# A nanobody against an ABM domain-containing protein

The starting nanobody sat with its CDR2 loop across the helices and a neighbouring strand of its target, an ABM domain-containing protein from Alphaproteobacteria. All structures and binding effects here were predicted by computation, not measured.

Target: MANNKPKLFLFAVIQVKPEYFSAAKAALDEIIQPTLQEPGCHVFSAFVSKDRSDTLHLFECFENEDALNAHYAQDYTTSVFKKYETWLSAPVEVTKMYASSQVSWEQFHA

Starting nanobody: EVQLVESGGGVVQPGGSLRLSCAASGFTIRTANLYWYRQAAGIERELIASILLYVIAEYVKSVKGRFTISRDNSENTMYLQMNSLRAEDTGLYYCATSDISDVDPNNISHWGQGTLVTVSS

A model of the two together, with the target as the first chain:
Amino acid sequence: MANNKPKLFLFAVIQVKPEYFSAAKAALDEIIQPTLQEPGCHVFSAFVSKDRSDTLHLFECFENEDALNAHYAQDYTTSVFKKYETWLSAPVEVTKMYASSQVSWEQFHA
Amino acid sequence: EVQLVESGGGVVQPGGSLRLSCAASGFTIRTANLYWYRQAAGIERELIASILLYVIAEYVKSVKGRFTISRDNSENTMYLQMNSLRAEDTGLYYCATSDISDVDPNNISHWGQGTLVTVSS
């Protein structure tokens, strides 16, 4: 019965001080592979904004809140967050979501 | 020895703004998760805004876009900027903290005593 609960999706908006954008992007890029190796991570994709040169976006999917919290607890994640404290122009804005249907979710497993 | 002291509450008309402050002593807010809660009469406290893990801001839907949580590590103080205030924002506002390593929102380490915000027409 155990794992029928919906997966947790996130959009994150990361606004970076212009002088730190390249460093912030590089730091984020370095954690993509370790994050994808986490057993509770299904999707971890980073994007640059088409319209804003100082903004990064994340699209993420974790098994549940516990898996997201395990990701946040990783040394590589906390290292990035600590650097971002001085590099970002605003805190990271996170939107949490579930897939609207089983069909919508299945595209990430196919 | 740990204290959180809120200030900045008051009476304001709908559409107005207030800025709440929460001064911390006995610990440094840089290494804490930071929270604002509010409590309307007859209702349990609700989490409305947080800064988690140094940089992650989260808001409940009813305040997103109108309220902004922030901090000043040099003043050891967190803030809640409240814009476009509505009658339903009336209530007692509390700041709270948890240890930075504690990502469970049910494990609040410290609470302030609260500051009253009244939005009346």

Residues are numbered sequentially along each chain, not by an antibody scheme. Binder residues L53 through I56 gathered around target F81, while V55 and A57 formed backbone hydrogen bonds with target V92. Binder R30 and R71 made salt bridges with target E85, and V103 in CDR3 rested on target N69.

## CDR2 around target F81 and V92

Mutant 1 combined V55->Y and A57->W. V55 had nestled among target F81, Y84, E85 and V92, and A57 had touched target P91. The pair ranked far lower than the start. No reliable bound arrangement emerged, perhaps because the large rings crowded the backbone pairing.

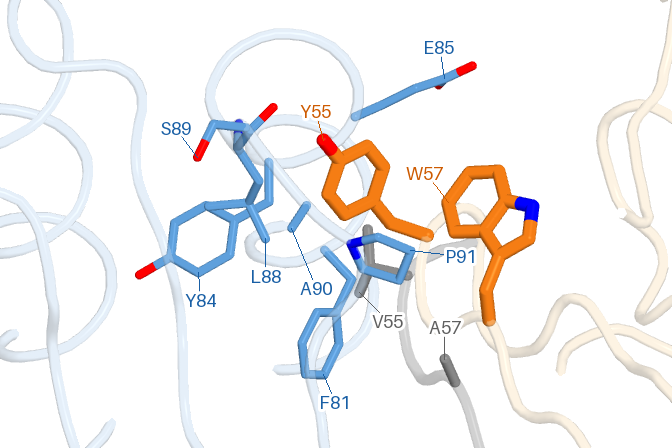
V55->Y and A57->W, with old side chains gray, new ones orange, and target residues including F81, Y84 and P91 blue. Only one of the repeated predictions is pictured each time, with dashes for its possible hydrogen bonds; the discussion ignores those that don't recur across predictions.

Mutant 2 changed the same two residues beside target F81 and P91, through V55->F and A57->I. This was expected to reduce affinity sharply. The binder could not be placed with confidence, and added bulk was again a plausible cause.

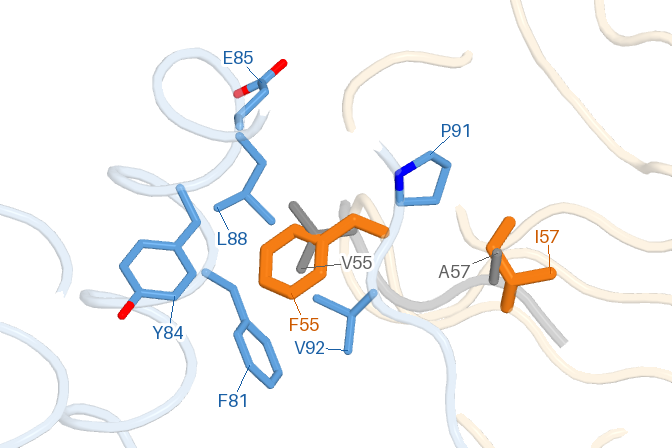
V55->F and A57->I near target F81, Y84, P91 and V92.

In mutant 3, L53->E replaced a leucine lying against target Y72 and F81, and A57->Y replaced the alanine on target P91. It ranked far below the start, with no dependable pose. Burying a carboxylate against aromatic rings is usually costly, although the tyrosine may also have contributed.

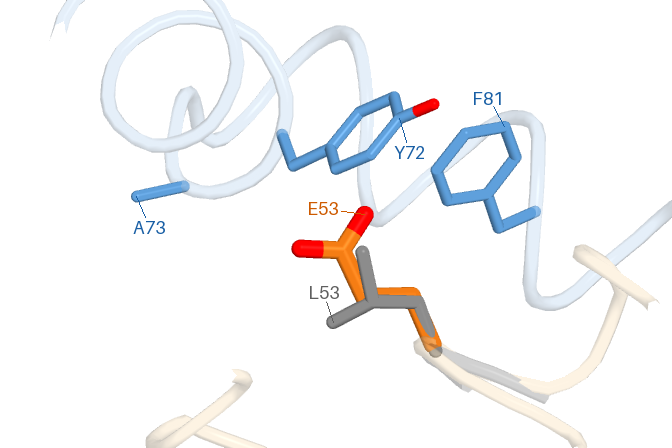
L53->E laid onto the earlier design's pose, with target Y72, A73 and F81.

Mutant 4 paired Y54->E with V55->Y. Both old residues had touched target F81, with Y54 also reaching target K82. The modelled interface deteriorated severely, leaving no trustworthy contacts from which to separate the two effects.

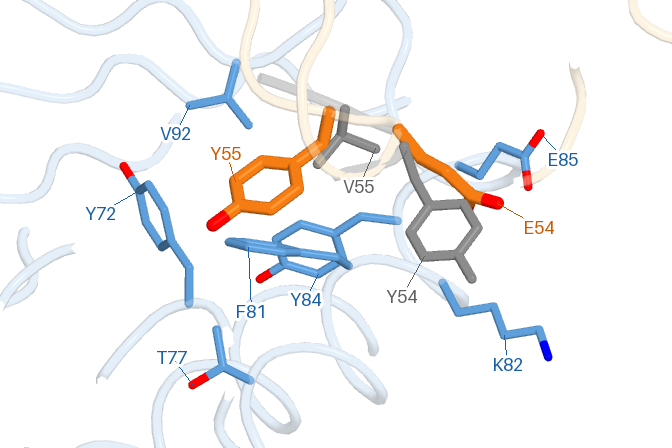
Y54->E and V55->Y laid onto the earlier design's pose, with target F81, K82 and E85.

Mutant 5 carried I56->L, at a residue touching target F81 and V94. Its rank was essentially unchanged, and the start remained the running best. Leucine met target Y72, F81 and V92, while binder R30 stopped packing against target E85. One hydrophobic isomer apparently substituted adequately for the other.

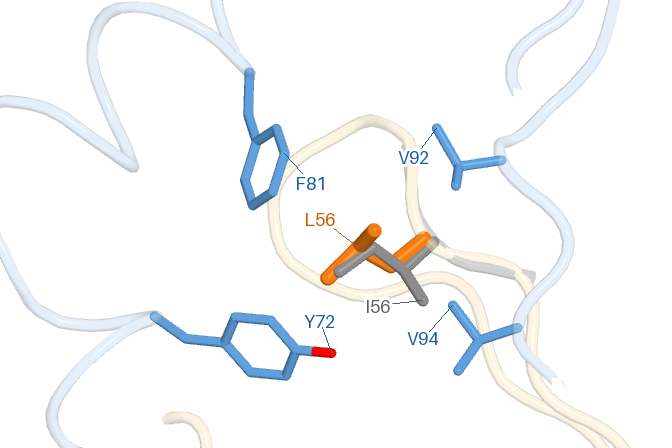
I56->L among target Y72, F81, V92 and V94.

Mutant 6 joined V55->I, in the hollow by target F81 and Y84, with E58->Y, at a salt bridge to target K96. It ranked lower, and its placement was uncertain. Either the extra carbon or the missing charge could have been responsible.

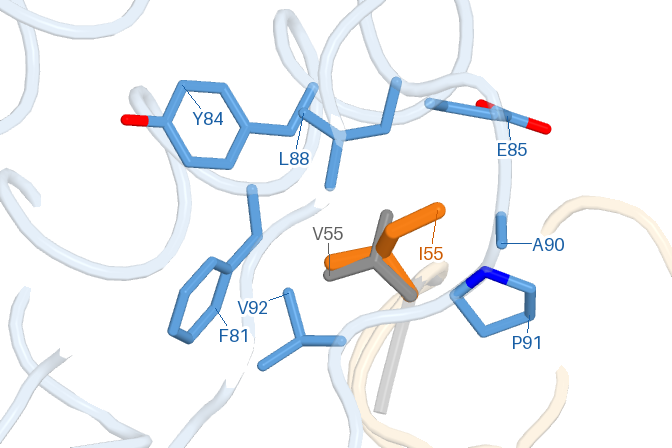
V55->I beside target F81, Y84, L88 and V92.

## CDR2 and CDR3 along the target helices

Mutant 7 introduced Y54->R and S101->K. Y54 had leaned on target F81 and K82, whereas S101 had no consistent partner. The pair was expected to enhance affinity and became the running best. R54 lay against target K82 and formed a salt bridge with target E85, while K101 touched target T78 and paired with target D75. Binder V103 gained target Y72, though binder I56 and K64 lost target V94 and T95, respectively. Both new positive charges plausibly suited their acidic neighbours.

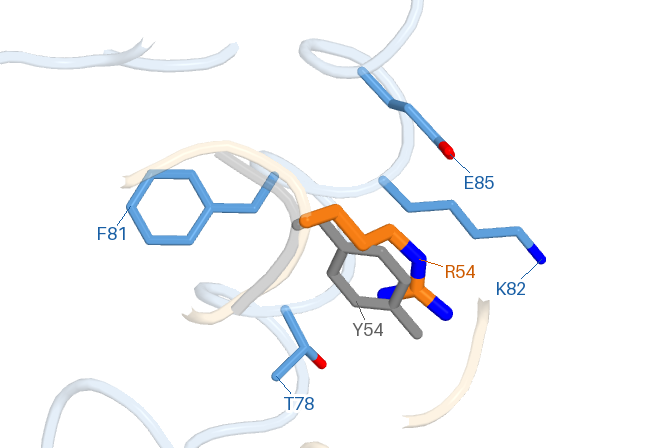
Y54->R with target T78, F81, K82 and E85.

Mutant 8, K101->A, shortened the lysine that had reached target D75 and T78. The modelled interface deteriorated. Alanine found no lasting contact, and binder V55 and I56 slipped from target L88 and V92, respectively. The lysine therefore seemed to contribute in its own right, and it was retained.

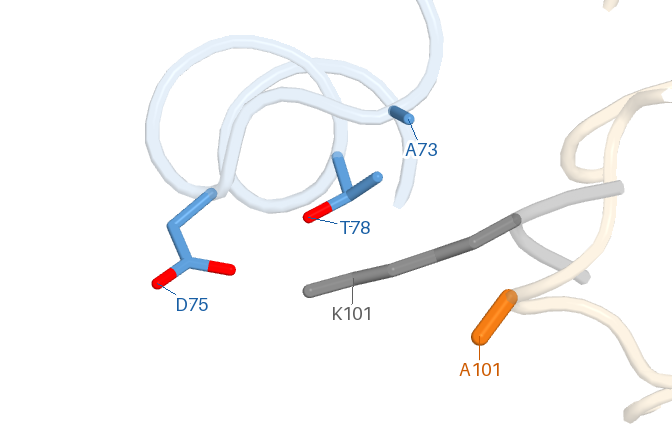
K101->A near target A73, D75 and T78.

Mutant 9 made L53->V where leucine had spanned target Y72 and F81. It ranked about level with the running best and was not adopted. Valine kept only F81, binder V55 and V103 lost target L88 and Y72, respectively, and binder R54 approached the like-charged target K82. These contacts did not explain the steady rank.

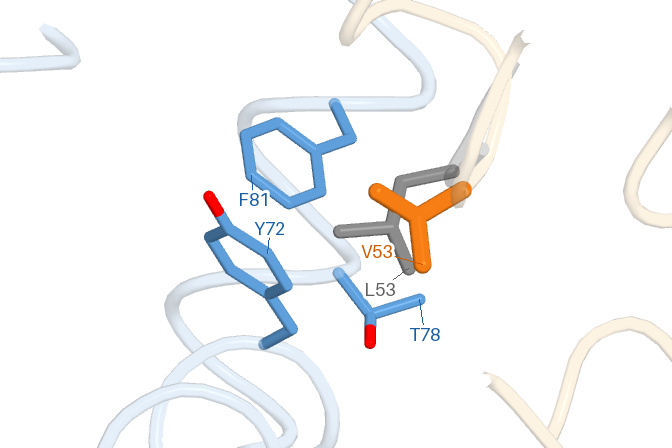
L53->V beside target Y72, T78 and F81.

In mutant 10, V103->T altered a valine resting on target N69 and Y72. It ranked higher and became the running best. Threonine kept the Y72 contact and hydrogen-bonded to N69, probably benefiting from a hydroxyl on a valine-like shape. Binder D104 also came near target D66, a potentially repulsive pairing.

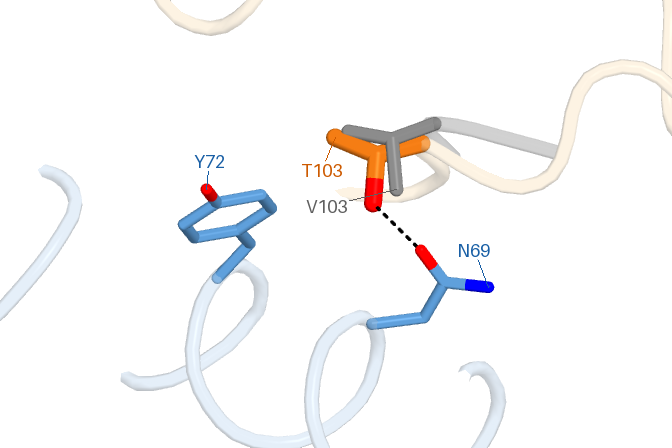
V103->T with target N69 and Y72.

## CDR1 and CDR2 near target K82 and E85

Mutant 11 combined L53->V, at target Y72 and F81, with R54->Q, at target K82 and E85. A large reduction in affinity was expected. V53 touched only F81, and Q54 touched E85 without a salt bridge. Binder R71 lost its own bridge to E85, R30 lost its packing there, and V55 no longer packed against target V92. Since L53->V had been neutral in an earlier background, the glutamine or the combination was the likelier cause.

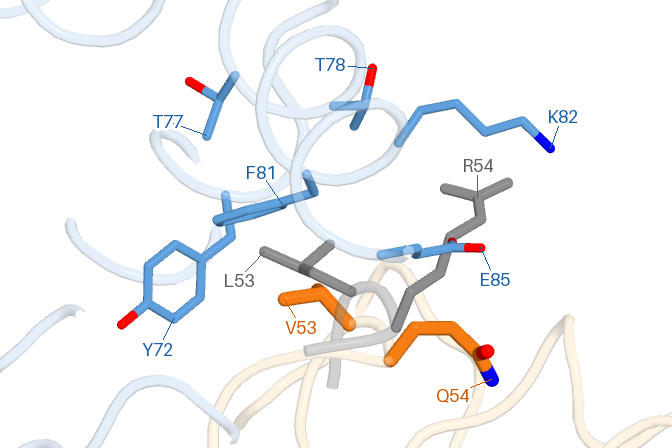
L53->V and R54->Q near target Y72, F81, K82 and E85.

Mutant 12 carried R30->G, R54->Y and A57->S. Both arginines had paired with target E85 while lying near target K82, and A57 had rested on target P91. The modelled interface improved, and all three mutations entered the running best. Y54 covered target F81, K82 and E85, whereas G30 only grazed target K82 and S57 brushed target P91 and V92. Restored aromatic packing and less repulsion from K82 may have outweighed the lost salt bridges, but no mutation was isolated.

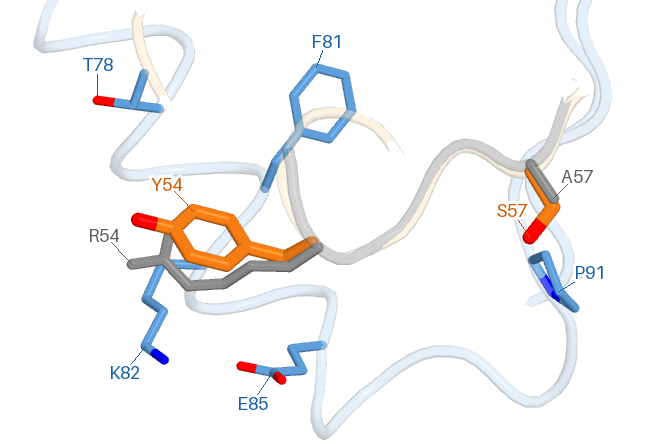
R54->Y and A57->S with target F81, K82, E85 and P91.

## The polar rim and the aromatic centre

Mutant 13 brought together K101->P and T103->V. K101 had touched target A73 and paired with target D75, and T103 had engaged target N69 and Y72. The mutant ranked far lower. Proline kept A73 and valine touched N69, but the salt bridge and hydrogen bond were gone. Those losses, perhaps with proline's stiffness, seemed to outweigh the separation of binder D104 from target D66.

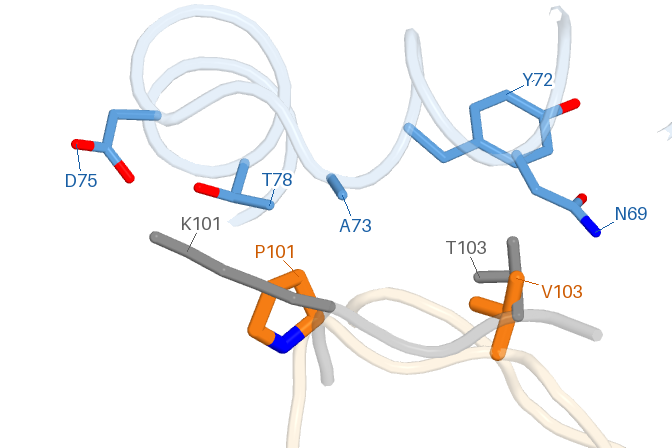
K101->P and T103->V near target N69, Y72, A73 and D75.

In mutant 14, V55->H changed the valine enclosed by target F81, Y84, E85, L88 and V92, and T103->A changed the hydrogen-bond partner of target N69. Predicted affinity fell steeply. Histidine kept valine's contacts and added hydrogen bonds to the target backbone at F81 and E85, while alanine merely touched N69. Binder Y54 lost target E85, and binder I56 gained target V94. Burying a polar ring, losing the threonine hydroxyl, or both may have cost more than the new bonds returned.

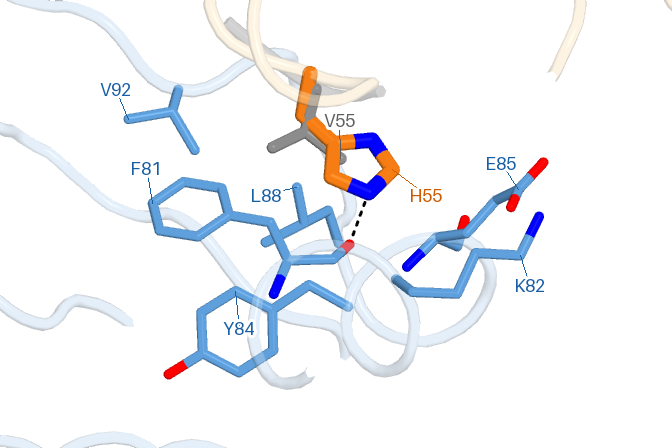
V55->H among target F81, Y84, E85, L88 and V92.

Mutant 15 paired L53->D, at target Y72 and F81, with T103->I, at target N69 and Y72. It fell far below the running best and yielded no convincing complex. An acid in a hydrophobic spot and the absent hydroxyl were both plausible causes.

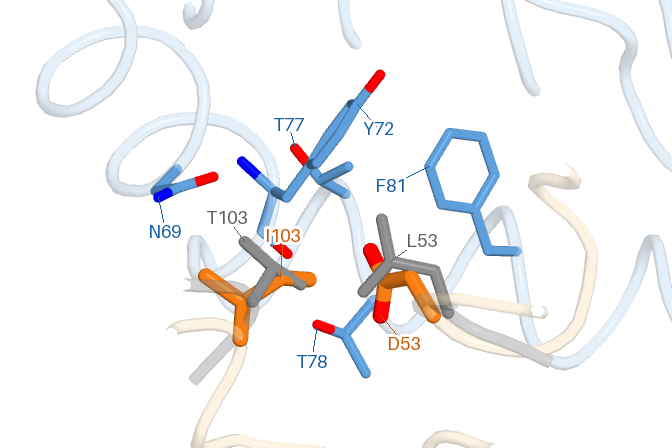
L53->D and T103->I with target N69, Y72 and F81.

Mutant 16, Y54->S, replaced the ring lying across target F81, K82 and E85. This was expected to reduce affinity. Serine hydrogen-bonded to E85 but reached neither F81 nor K82, and binder I56 picked up target V94. The ring's broad coverage appeared more valuable than these gains.

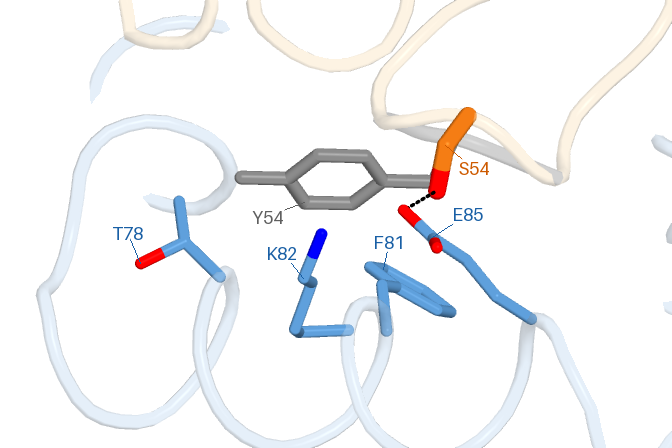
Y54->S beside target T78, F81, K82 and E85.

Mutant 17 made I56->N where isoleucine had fitted against target Y72, F81 and V92. The modelled interface deteriorated greatly, and no pose could be trusted. Given that leucine had been tolerated, the polar amide was probably ill suited to these hydrophobic surroundings.

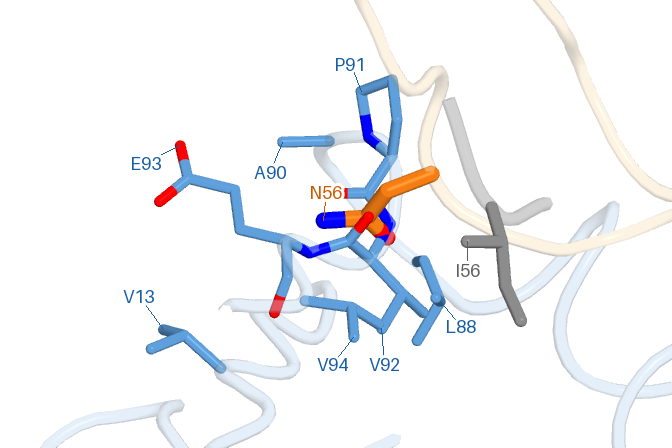
I56->N laid onto the earlier design's pose, with target L88, P91, V92 and V94.

Mutant 18 combined K101->G and T103->V, at the salt bridge to target D75 and the hydrogen bond to target N69. It ranked lower. Glycine scarcely reached target A73, and valine lay against target N69 and Y72 without hydrogen bonding. The decline was milder than in mutant 13, suggesting that proline had imposed an extra penalty.

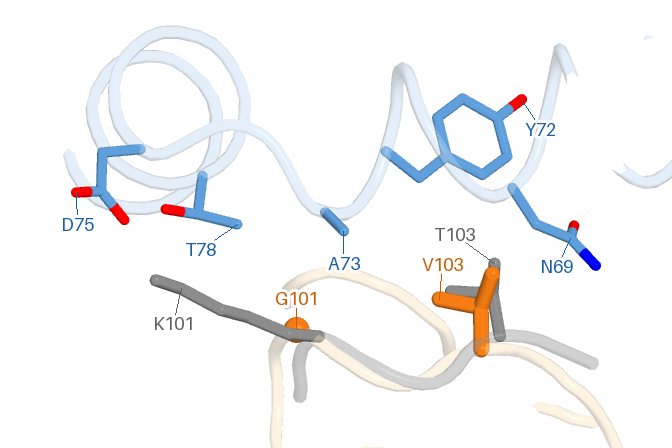
K101->G and T103->V near target N69, Y72, A73 and D75.

## The interface as a whole

Mutant 12 was the overall best, ranking far above the start with a confidently predicted interface. It carried R30->G, A57->S, S101->K and V103->T, with position 54 returned to tyrosine.

Final nanobody: EVQLVESGGGVVQPGGSLRLSCAASGFTIGTANLYWYRQAAGIERELIASILLYVISEYVKSVKGRFTISRDNSENTMYLQMNSLRAEDTGLYYCATSDIKDTDPNNISHWGQGTLVTVSS

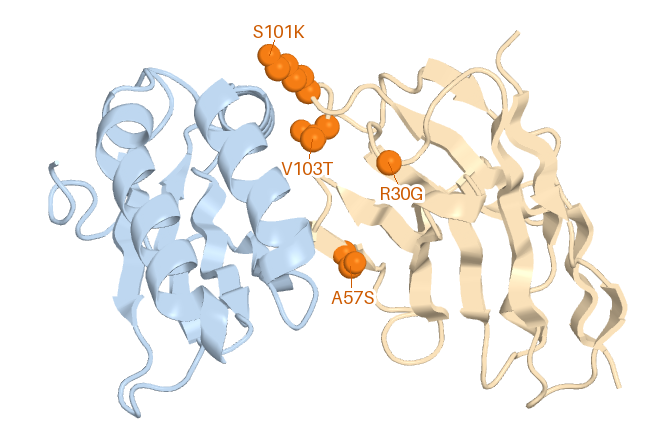
The whole final complex, with the target pale blue, the binder pale orange, and side chains that differ from the start as orange spheres.

The predictions favored a hydrophobic CDR2 around target F81: leucine or valine at binder position 53, a compact valine at 55 with its backbone paired to target V92, and isoleucine or leucine at 56. Position 54 did best with tyrosine or arginine extending over target K82 and E85, with framework R71 also pairing with E85. In CDR3, they favored K101 facing target D75 and T103 hydrogen-bonding to target N69. Binder G30 and S57 were supported only as part of a combination.

The changes to avoid, on these predictions, were a polar residue at 56, a short side chain at 54, and removal of the lysine at 101 or the hydroxyl at 103. Acids at 53 or 54 and bulkier residues at 55 or 57 also ranked poorly, apart from the small serine at 57, although each was tried only alongside other mutations.